# Designing a nanobody against 1-phosphofructokinase

The target is a 1-phosphofructokinase from Bacilli, possibly just one domain of this sugar-phosphorylating enzyme.

Target sequence: MIYTLTLNPSVDYIIEADEIQLGSLNRSSKETKLPGGKGINVSRVLRSLGVESKATGFIGGFTGKYVEEFLNQEGVQTRFVNVEGDTRINVKLKAGTETEINAAALKSQNWQ

The binder is a nanobody, numbered sequentially along its chain rather than by an antibody scheme.

Starting sequence: QVQLQESGGGLVQAGGSLRLSCAASGSTSSIDAMGWYRQAPGKQRELVAVILDLLTDYADSVKGRFTISRDNAKNTVYLQMDSLRPEDTAVYYCNAARLGYRIEQYWGQGTQVTVSS

Predicted starting complex, target first:
């Protein structure tokens, strides 16, 4: 049995738009939410290849619940530890070019 | 847009060894995992070995006899097959997987391995 570990999971929120005007209301054309983190990605790839694994790590709040439910629906087994705070959200904006806005890791927020 | 080319198959006596190679070309910078599958005549294709970073996993039937390895500089994965048995006779396929929004898989054309008694 393979165990994967993601100390700082994320919800990766991908927003597509044609153009962005800073300082104005903008509208997306498509939005996608994915779980993020290296160990989580390993477990998703292994599942697609027919290899069993258990994804482990630290999650919290409604975003952490989203991560675990997403993985379970793909057939990935999970053994996350629930902690205080919300699992971070990372934003990727695709509007001609790609812009990434990464939230602070949960561990960092828990120390401050 | 990833092409995989297997090599190193052939005929070998039981107890012998072979080393398969699979070279990846094209858009290879984002390949997350590589592996080997095999299909014997009249059987379903089965996973043999997979490598992802430093993690490796094997089918129970080949554990201790087969070793998967990867040369990232050459975008090449290897399968060292030792103590070969007639039941290892199959076409061996290289596989690569990319994690994007969806999991993308790429397959080679296959290389025949025949193990005689």
């Amino acid at each position: 049995m393979i165990y994967t570990l993601t100390l700082n999971p994320s919800v990766d929120y991908i927003i597509e738009a044609d153009e962005i005007q800073l300082g104005s209301l903008n509208r997306s054309s498509k939005e996608t939410k994915l779980p993020g983190g290296k160990g989580i990605n390993v477990s998703r790839v292994l599942r697609s290849l027919g290899v069993e694994s258990k994804a482990t790590g630290f999650i919290g709040g409604f975003t952490g619940k989203y991560v675990e439910e997403f993985l379970n629906q793909e057939g990935v087994q999970t053994r996350f530890v629930n902690v205080e705070g919300d699992t971070r959200i990372n934003v990727k904006l695709k509007a001609g070019t790609e812009t990434e806005i990464n939230a602070a890791a949960l561990k960092s927020q828990n120390w401050q | 847009q990833v092409q995989l080319q297997e090599s190193g198959g052939g005929l070998v006596q039981a107890g012998g060894s072979l080393r398969l190679s699979c070279a990846a070309s094209g858009s290879t910078s984002s390949i997350d995992a590589m592996g080997w599958y095999r299909q014997a005549p009249g059987k379903q294709r089965e996973l043999v070995a997979v490598i992802l970073d430093l993690l490796t996993d094997y089918a129970d039937s080949v554990k201790g006899r087969f070793t998967i390895s990867r040369d990232n500089a050459k975008n090449t994965v290897y399968l060292q097959m030792d103590s070969l048995r007639p039941e290892d006779t199959a076409v061996y396929y290289c596989n690569a997987a990319r994690l994007g929004y969806r999991i993308e898989q790429y397959w080679g054309q296959g290389t025949q391995v025949t193990v005689s008694s």

The site centers on a helical stretch of the target from Lys38 to Leu49, which mixes greasy side chains (Val42, Val45, Leu46, Leu49) with polar ones (Lys38, Asn41, Arg44, Ser48). Strand residues Thr32 and Leu34 also contribute.

Nothing here has been made or tested; all structures and binding effects are computed. Each mutant is built from, and compared with, the best design so far, called the working design.

## The helix and its flanks

Is predicted binding preserved, improved or reduced following D57W? Preserved. The binder's Asp57, in CDR2, lies against target Ile2, and tryptophan does the same. The large ring finds no new partner, and the edit is not kept.

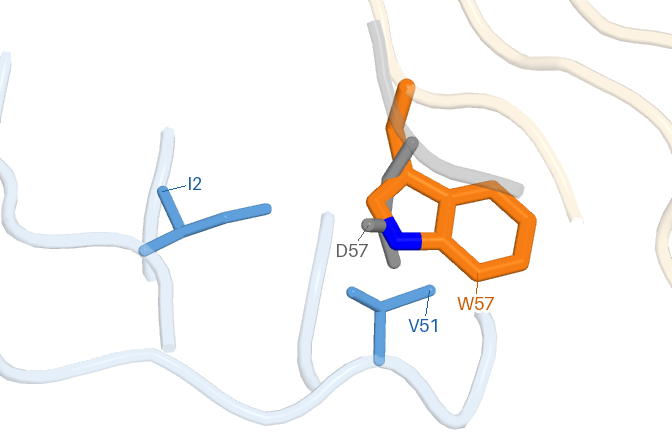
D57W near target Ile2 and Val51, with the old side chain gray, the new one orange and the target's residues blue. In every panel, a dashed line is a polar contact in that particular model; some don't hold up in repeat predictions, and the text doesn't count them.

Would you estimate that Y101R improves, impairs or maintains binding? It likely impairs it. In CDR3, the binder's Tyr101 rests on target Thr32 and Leu34, whereas the arginine mutant cannot be placed reliably. A charged side chain may suit this partly greasy patch poorly.

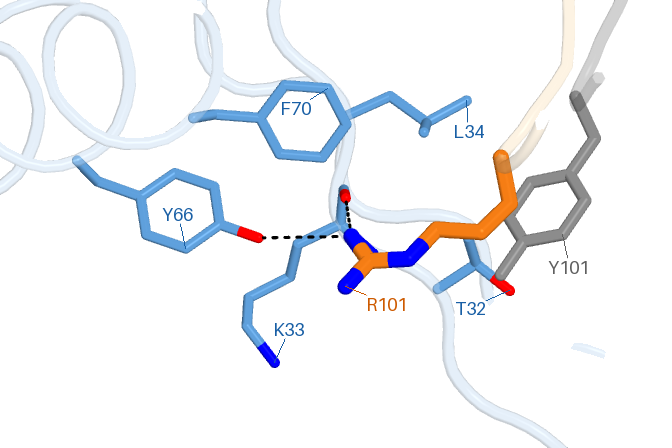
Y101R with target Thr32, Lys33, Leu34, Tyr66 and Phe70.

Would I regret ordering A33W, L99Y and Y101Q together? Probably; predicted binding gets far worse. In the working design, Ala33 of CDR1 grazes target Val45 and Leu49, Leu99 of CDR3 nestles against target Asn41, Arg44 and Val45, and Tyr101 covers the strand patch. The mutant has no trustworthy bound arrangement, and the blame cannot be assigned to one edit.

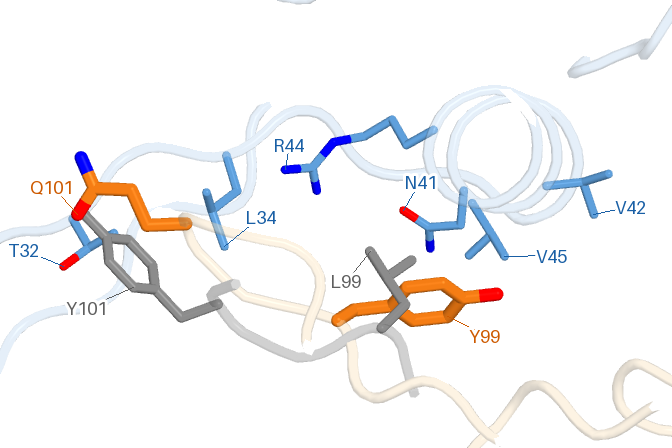
Y101Q and L99Y with target Thr32, Leu34, Asn41, Val42, Arg44 and Val45.

I only have budget for mutants predicted to improve binding, so does Y101S qualify? It doesn't; computed binding goes down. The binder's position becomes uncertain. Small, polar serine presumably cannot replace the surface that tyrosine offers target Thr32 and Leu34.

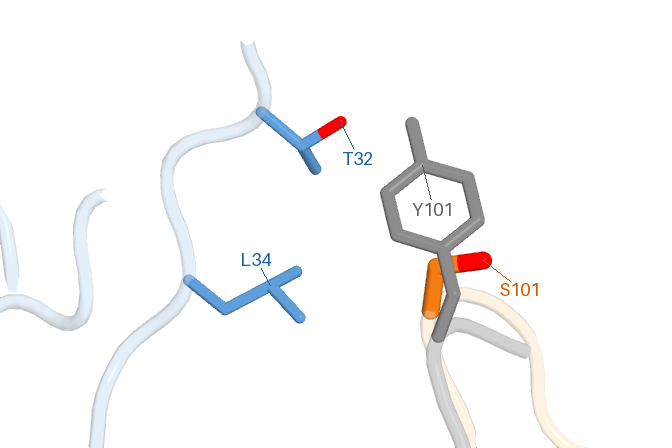
Y101S beside target Thr32 and Leu34.

Is the mutant with A33V, L52Y and L99P a weaker or stronger partner? Neither, the prediction suggests, although the binder shifts. Its Val33 sits against target Val45 and Leu46. In CDR2, Tyr52 keeps leucine's contact with target Val42 but loses Val45, while Pro99 meets target Asn41, Val42 and Val45, giving up Arg44.

The salt bridge to target Lys38 passes from binder Asp53 to Asp32. Other gains and losses seem to cancel, and the starting sequence remains the working design.

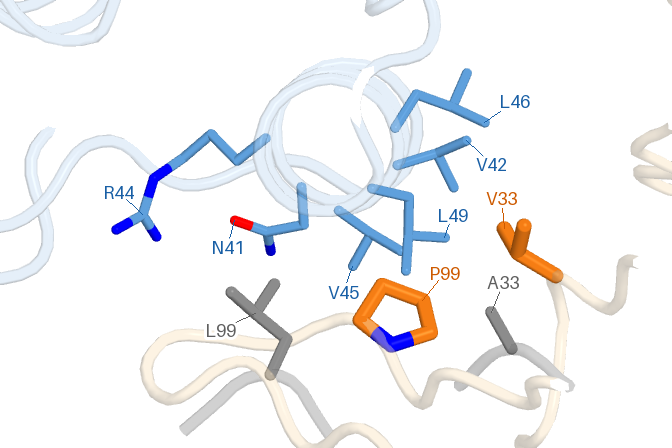
L99P and A33V with target Asn41, Val42, Arg44, Val45, Leu46 and Leu49.

If you tried A33W alone, what would you anticipate? A decline in predicted binding. Alanine only brushes target Val45 and Leu49, and with tryptophan no dependable complex emerges. There is probably too little room for so large a ring.

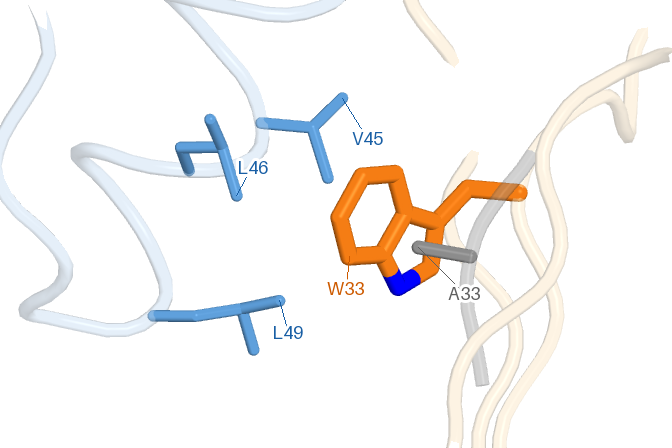
A33W facing target Val45, Leu46 and Leu49.

Does Y101I preserve, improve or reduce computed binding? It preserves it. Isoleucine keeps tyrosine's contacts with target Thr32 and Leu34, and its backbone hydrogen-bonds to target Arg44. Set beside arginine and serine, this suggests that the position needs hydrophobic surface, not necessarily a ring. With no gain, tyrosine stays.

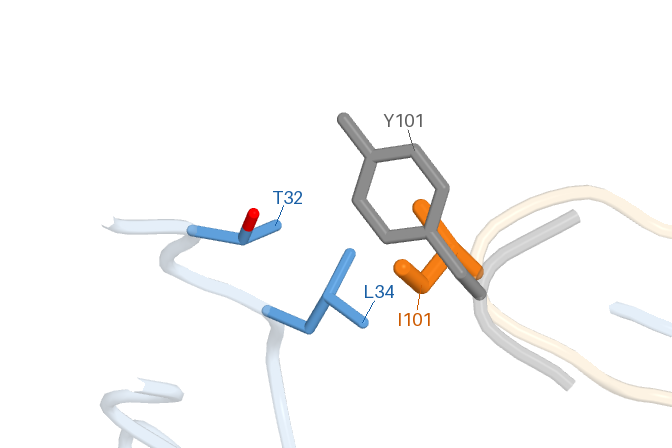
Y101I against target Thr32 and Leu34.

## CDR3 near target Arg44 and Ser48

What is your estimate for I103V: does it improve, impair or maintain binding? It likely improves it, by a large margin. The binder's Ile103 touches target Arg44, Val45 and Ser48; valine, one carbon smaller, keeps Arg44 and Ser48 only. The salt bridge from binder Asp53 to target Lys38 also disappears.

These losses do not explain the gain, though a shorter side chain may let CDR3 settle more comfortably. I103V enters the working design.

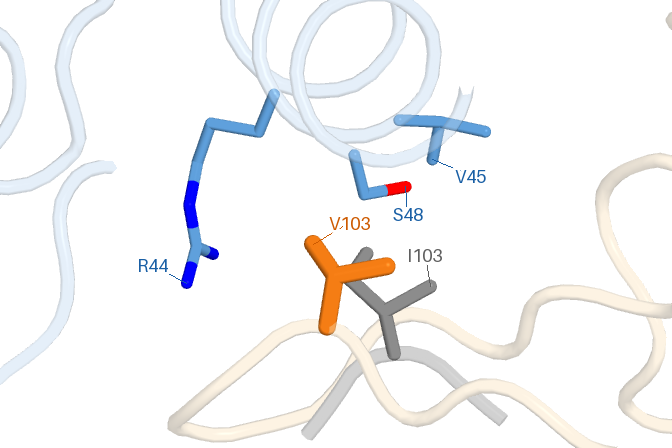
I103V with target Arg44, Val45 and Ser48.

Is R102E an order I'd regret? Not really; predicted binding is about the same. The binder's Arg102 only skims target Arg44 and Glu74, and glutamate skims just Arg44, so the charge reversal probably happens too far out to matter. Binder Tyr101 trades target Phe70 for Ile14, and binder Gly100 loses its backbone hydrogen bond to target Arg44. The edit is left behind.

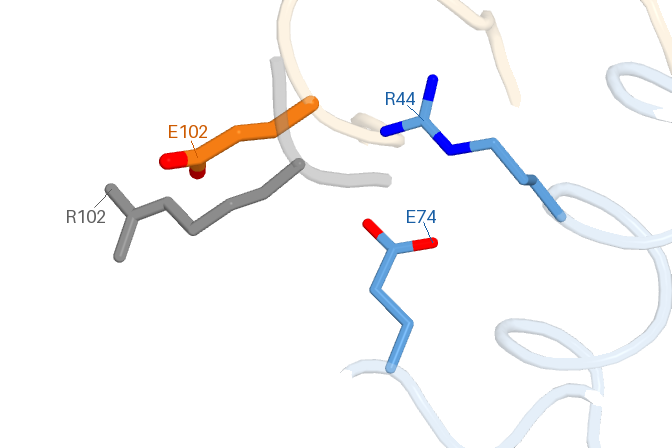
R102E near target Arg44 and Glu74.

## Around target Val45

On a budget reserved for predicted improvements, does A97I qualify? It doesn't; modelled binding falls. The binder's Ala97, in CDR3, lightly touches target Val45, Ser48 and Leu49, and isoleucine presses more fully on Val45 and Leu49.

Binder Ala33 and Leu55 gain contacts with target Val45 and Val42, respectively. However, framework Tyr37 loses its hydrogen bond to the target's Leu49 backbone, Leu55 leaves target Ile2, and Tyr101 leaves target Thr32. Better local filling may come at the expense of the wider fit.

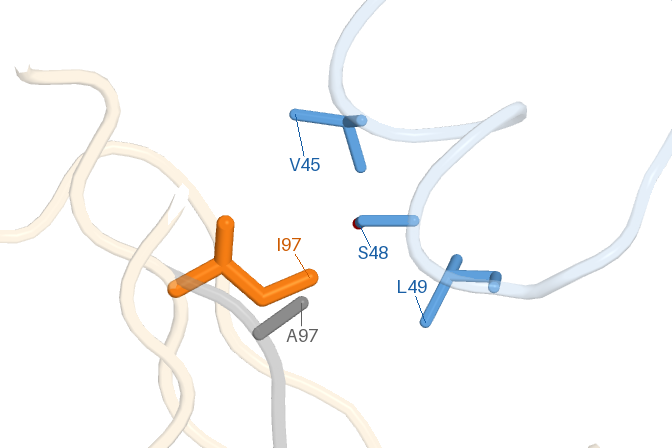
A97I with target Val45, Ser48 and Leu49.

Do L52M, D57L and A97I together make a weaker or stronger partner? Stronger, by prediction. The binder's Met52 keeps leucine's contacts with target Val42 and Val45, and Ile97 again meets target Val45 and Leu49. Its Asp57 only grazes target Val51 in the working design, while Leu57 grazes Leu46 as well. Binder Ala33 gains target Val45 and Leu54 gains target Lys38, though Val103 loses target Arg44, among other losses.

Since A97I alone is unfavorable, one or both CDR2 edits must make the difference. Flexible methionine may accommodate the added bulk, or leucine may suit the greasy surroundings better than aspartate. All three edits are carried forward.

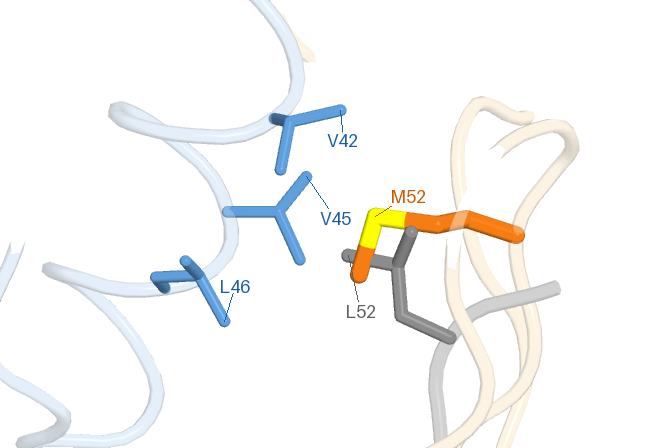
L52M with target Val42, Val45 and Leu46.

What would you expect from A33L? A large decline in computed binding. Leucine touches target Val45, just as alanine now does. Despite new contacts at binder positions 52 and 99, binder Val50, Leu54 and Leu55 come away from target Leu49, Lys38 and Leu46, respectively. The extra bulk probably acts as a wedge, which fits the tryptophan result; smaller valine is tolerated, though tried only alongside other edits.

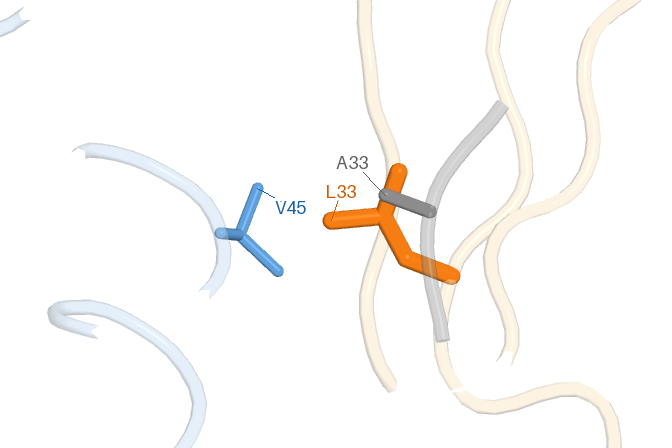
A33L against target Val45.

## Along the CDR3 loop

Is modelled binding preserved, improved or reduced following G100T? Preserved. The binder's Gly100 hydrogen-bonds to target Arg44 through its backbone, and threonine does likewise without adding a side-chain contact. Neighboring Tyr101 loses target Phe70. Glycine is retained.

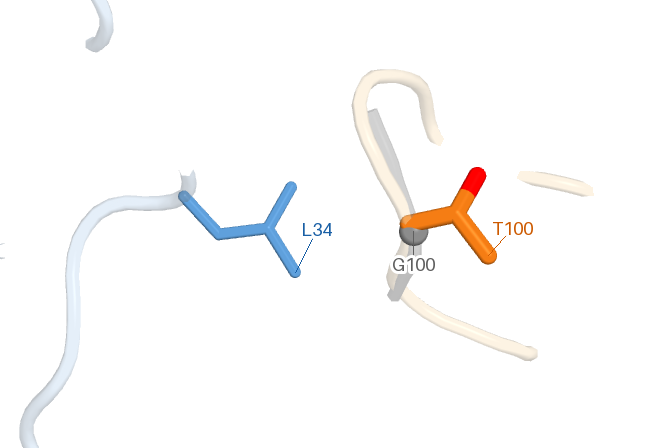
G100T near target Leu34.

Would you estimate that L99W improves, impairs or maintains binding? It likely impairs it severely. The binder's Leu99 fits among target Asn41, Arg44 and Val45, but the tryptophan mutant finds no convincing placement. This spot seems too tight for a large ring, consistent with the earlier mutants carrying tyrosine and compact proline there.

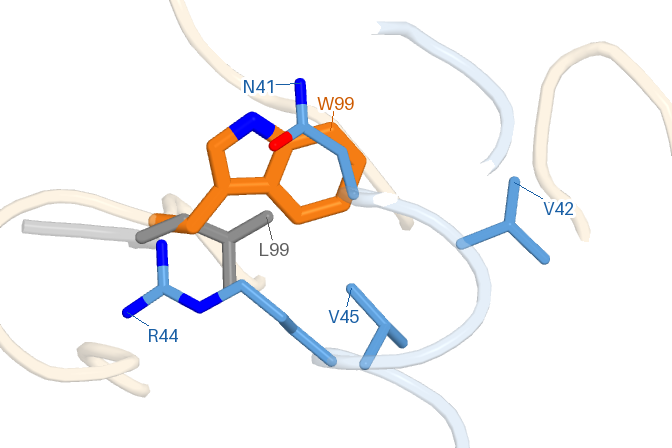
L99W with target Asn41, Val42, Arg44 and Val45.

Would I regret ordering L54F, L99Q and G100L as one mutant? Probably; predicted binding drops sharply. The edits alter binder Leu54, which lies against target Lys38 and Val42, along with the Leu99 anchor and the Gly100 that bonds to target Arg44. The resulting complex is too uncertain to read. Added bulk or lost hydrophobicity could be responsible, but no edit is isolated.

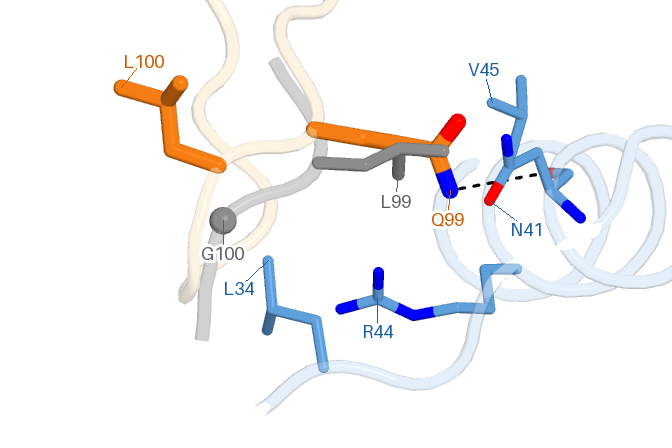
L99Q and G100L with target Leu34, Asn41, Arg44 and Val45.

If I can only pay for predicted improvements, does Q105H qualify? It qualifies; computed binding goes up. The binder's Gln105 now makes only glancing contact with target Ser48, whereas histidine both rests against it and hydrogen-bonds to it. A rigid, polar ring plausibly suits this small hydroxyl-bearing residue. Binder Val103 also regains target Arg44, and Q105H joins the working design.

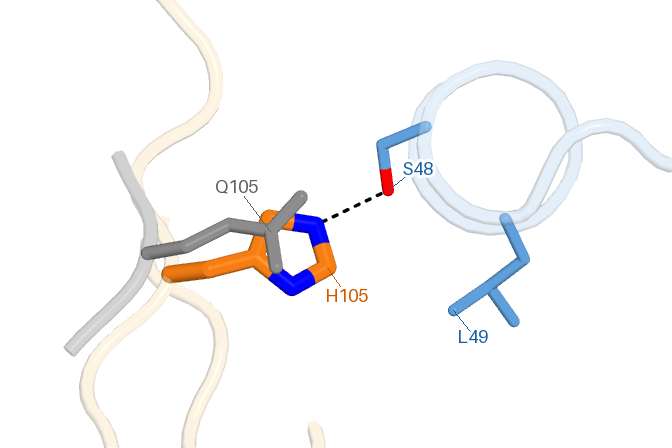
Q105H with target Ser48 and Leu49.

Is the G100P mutant a weaker or stronger partner? Much weaker, according to the prediction. Proline keeps glycine's backbone hydrogen bond to target Arg44, binder Tyr101 adds another, and binder Ile97 gains target Leu49, so the contacts do not explain the drop. Proline's ring may force a strained loop shape that glycine and threonine can avoid. The edit is dropped.

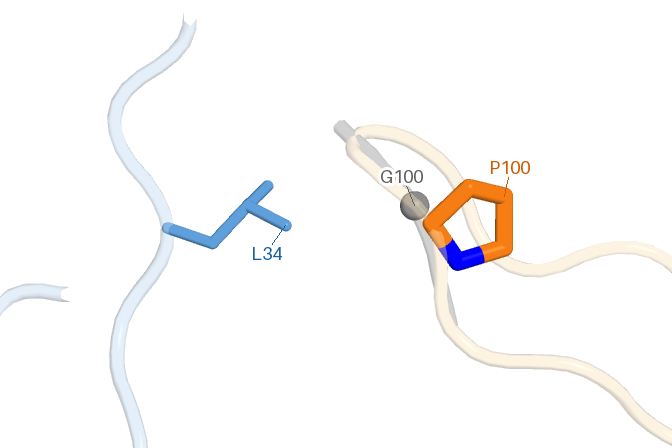
G100P near target Leu34.

## What the predictions favor

The best design overall carries L52M, D57L, A97I, I103V and Q105H. Its predicted binding is far better than the starting design's, and its interface is modelled with confidence.

Final sequence: QVQLQESGGGLVQAGGSLRLSCAASGSTSSIDAMGWYRQAPGKQRELVAVIMDLLTLYADSVKGRFTISRDNAKNTVYLQMDSLRPEDTAVYYCNAIRLGYRVEHYWGQGTQVTVSS

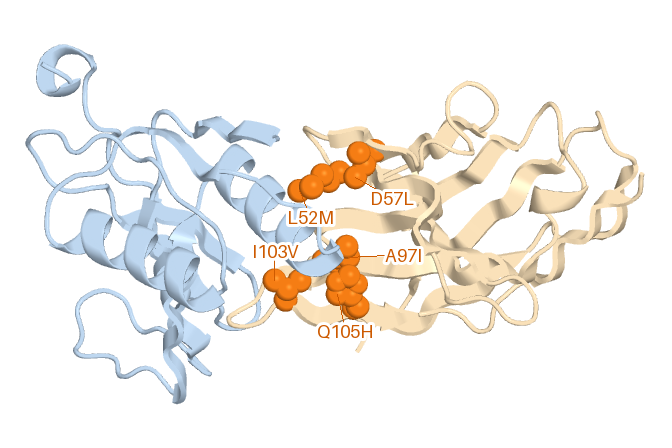
The whole final complex, with the target pale blue, the binder pale orange and side chains that differ from the start as orange spheres.

The predictions favor covering the target's helix with moderately sized hydrophobic side chains. Binder Ala33, Met52, Ile97 and Leu99 converge on target Val45. Binder Leu54 and Leu55 cover target Val42, reaching Lys38 and Leu46, respectively, and binder Tyr37 and Val50 cover target Leu49. Ile97 is favored only in the company of the CDR2 edits.

On the polar side, they favor valine at binder position 103, against target Arg44 and Ser48, and histidine at 105, hydrogen-bonded to target Ser48. Glycine or threonine at 100 supplies a backbone bond to target Arg44. Position 101, which finishes against target Phe70, appears to need hydrophobic bulk such as tyrosine or isoleucine. A salt bridge to target Lys38 seems dispensable.

They disfavor leucine or tryptophan at binder position 33, tryptophan at 99, proline at 100, and arginine or serine at 101. In these models, the target rewards a snug fit along its helix more than added bulk.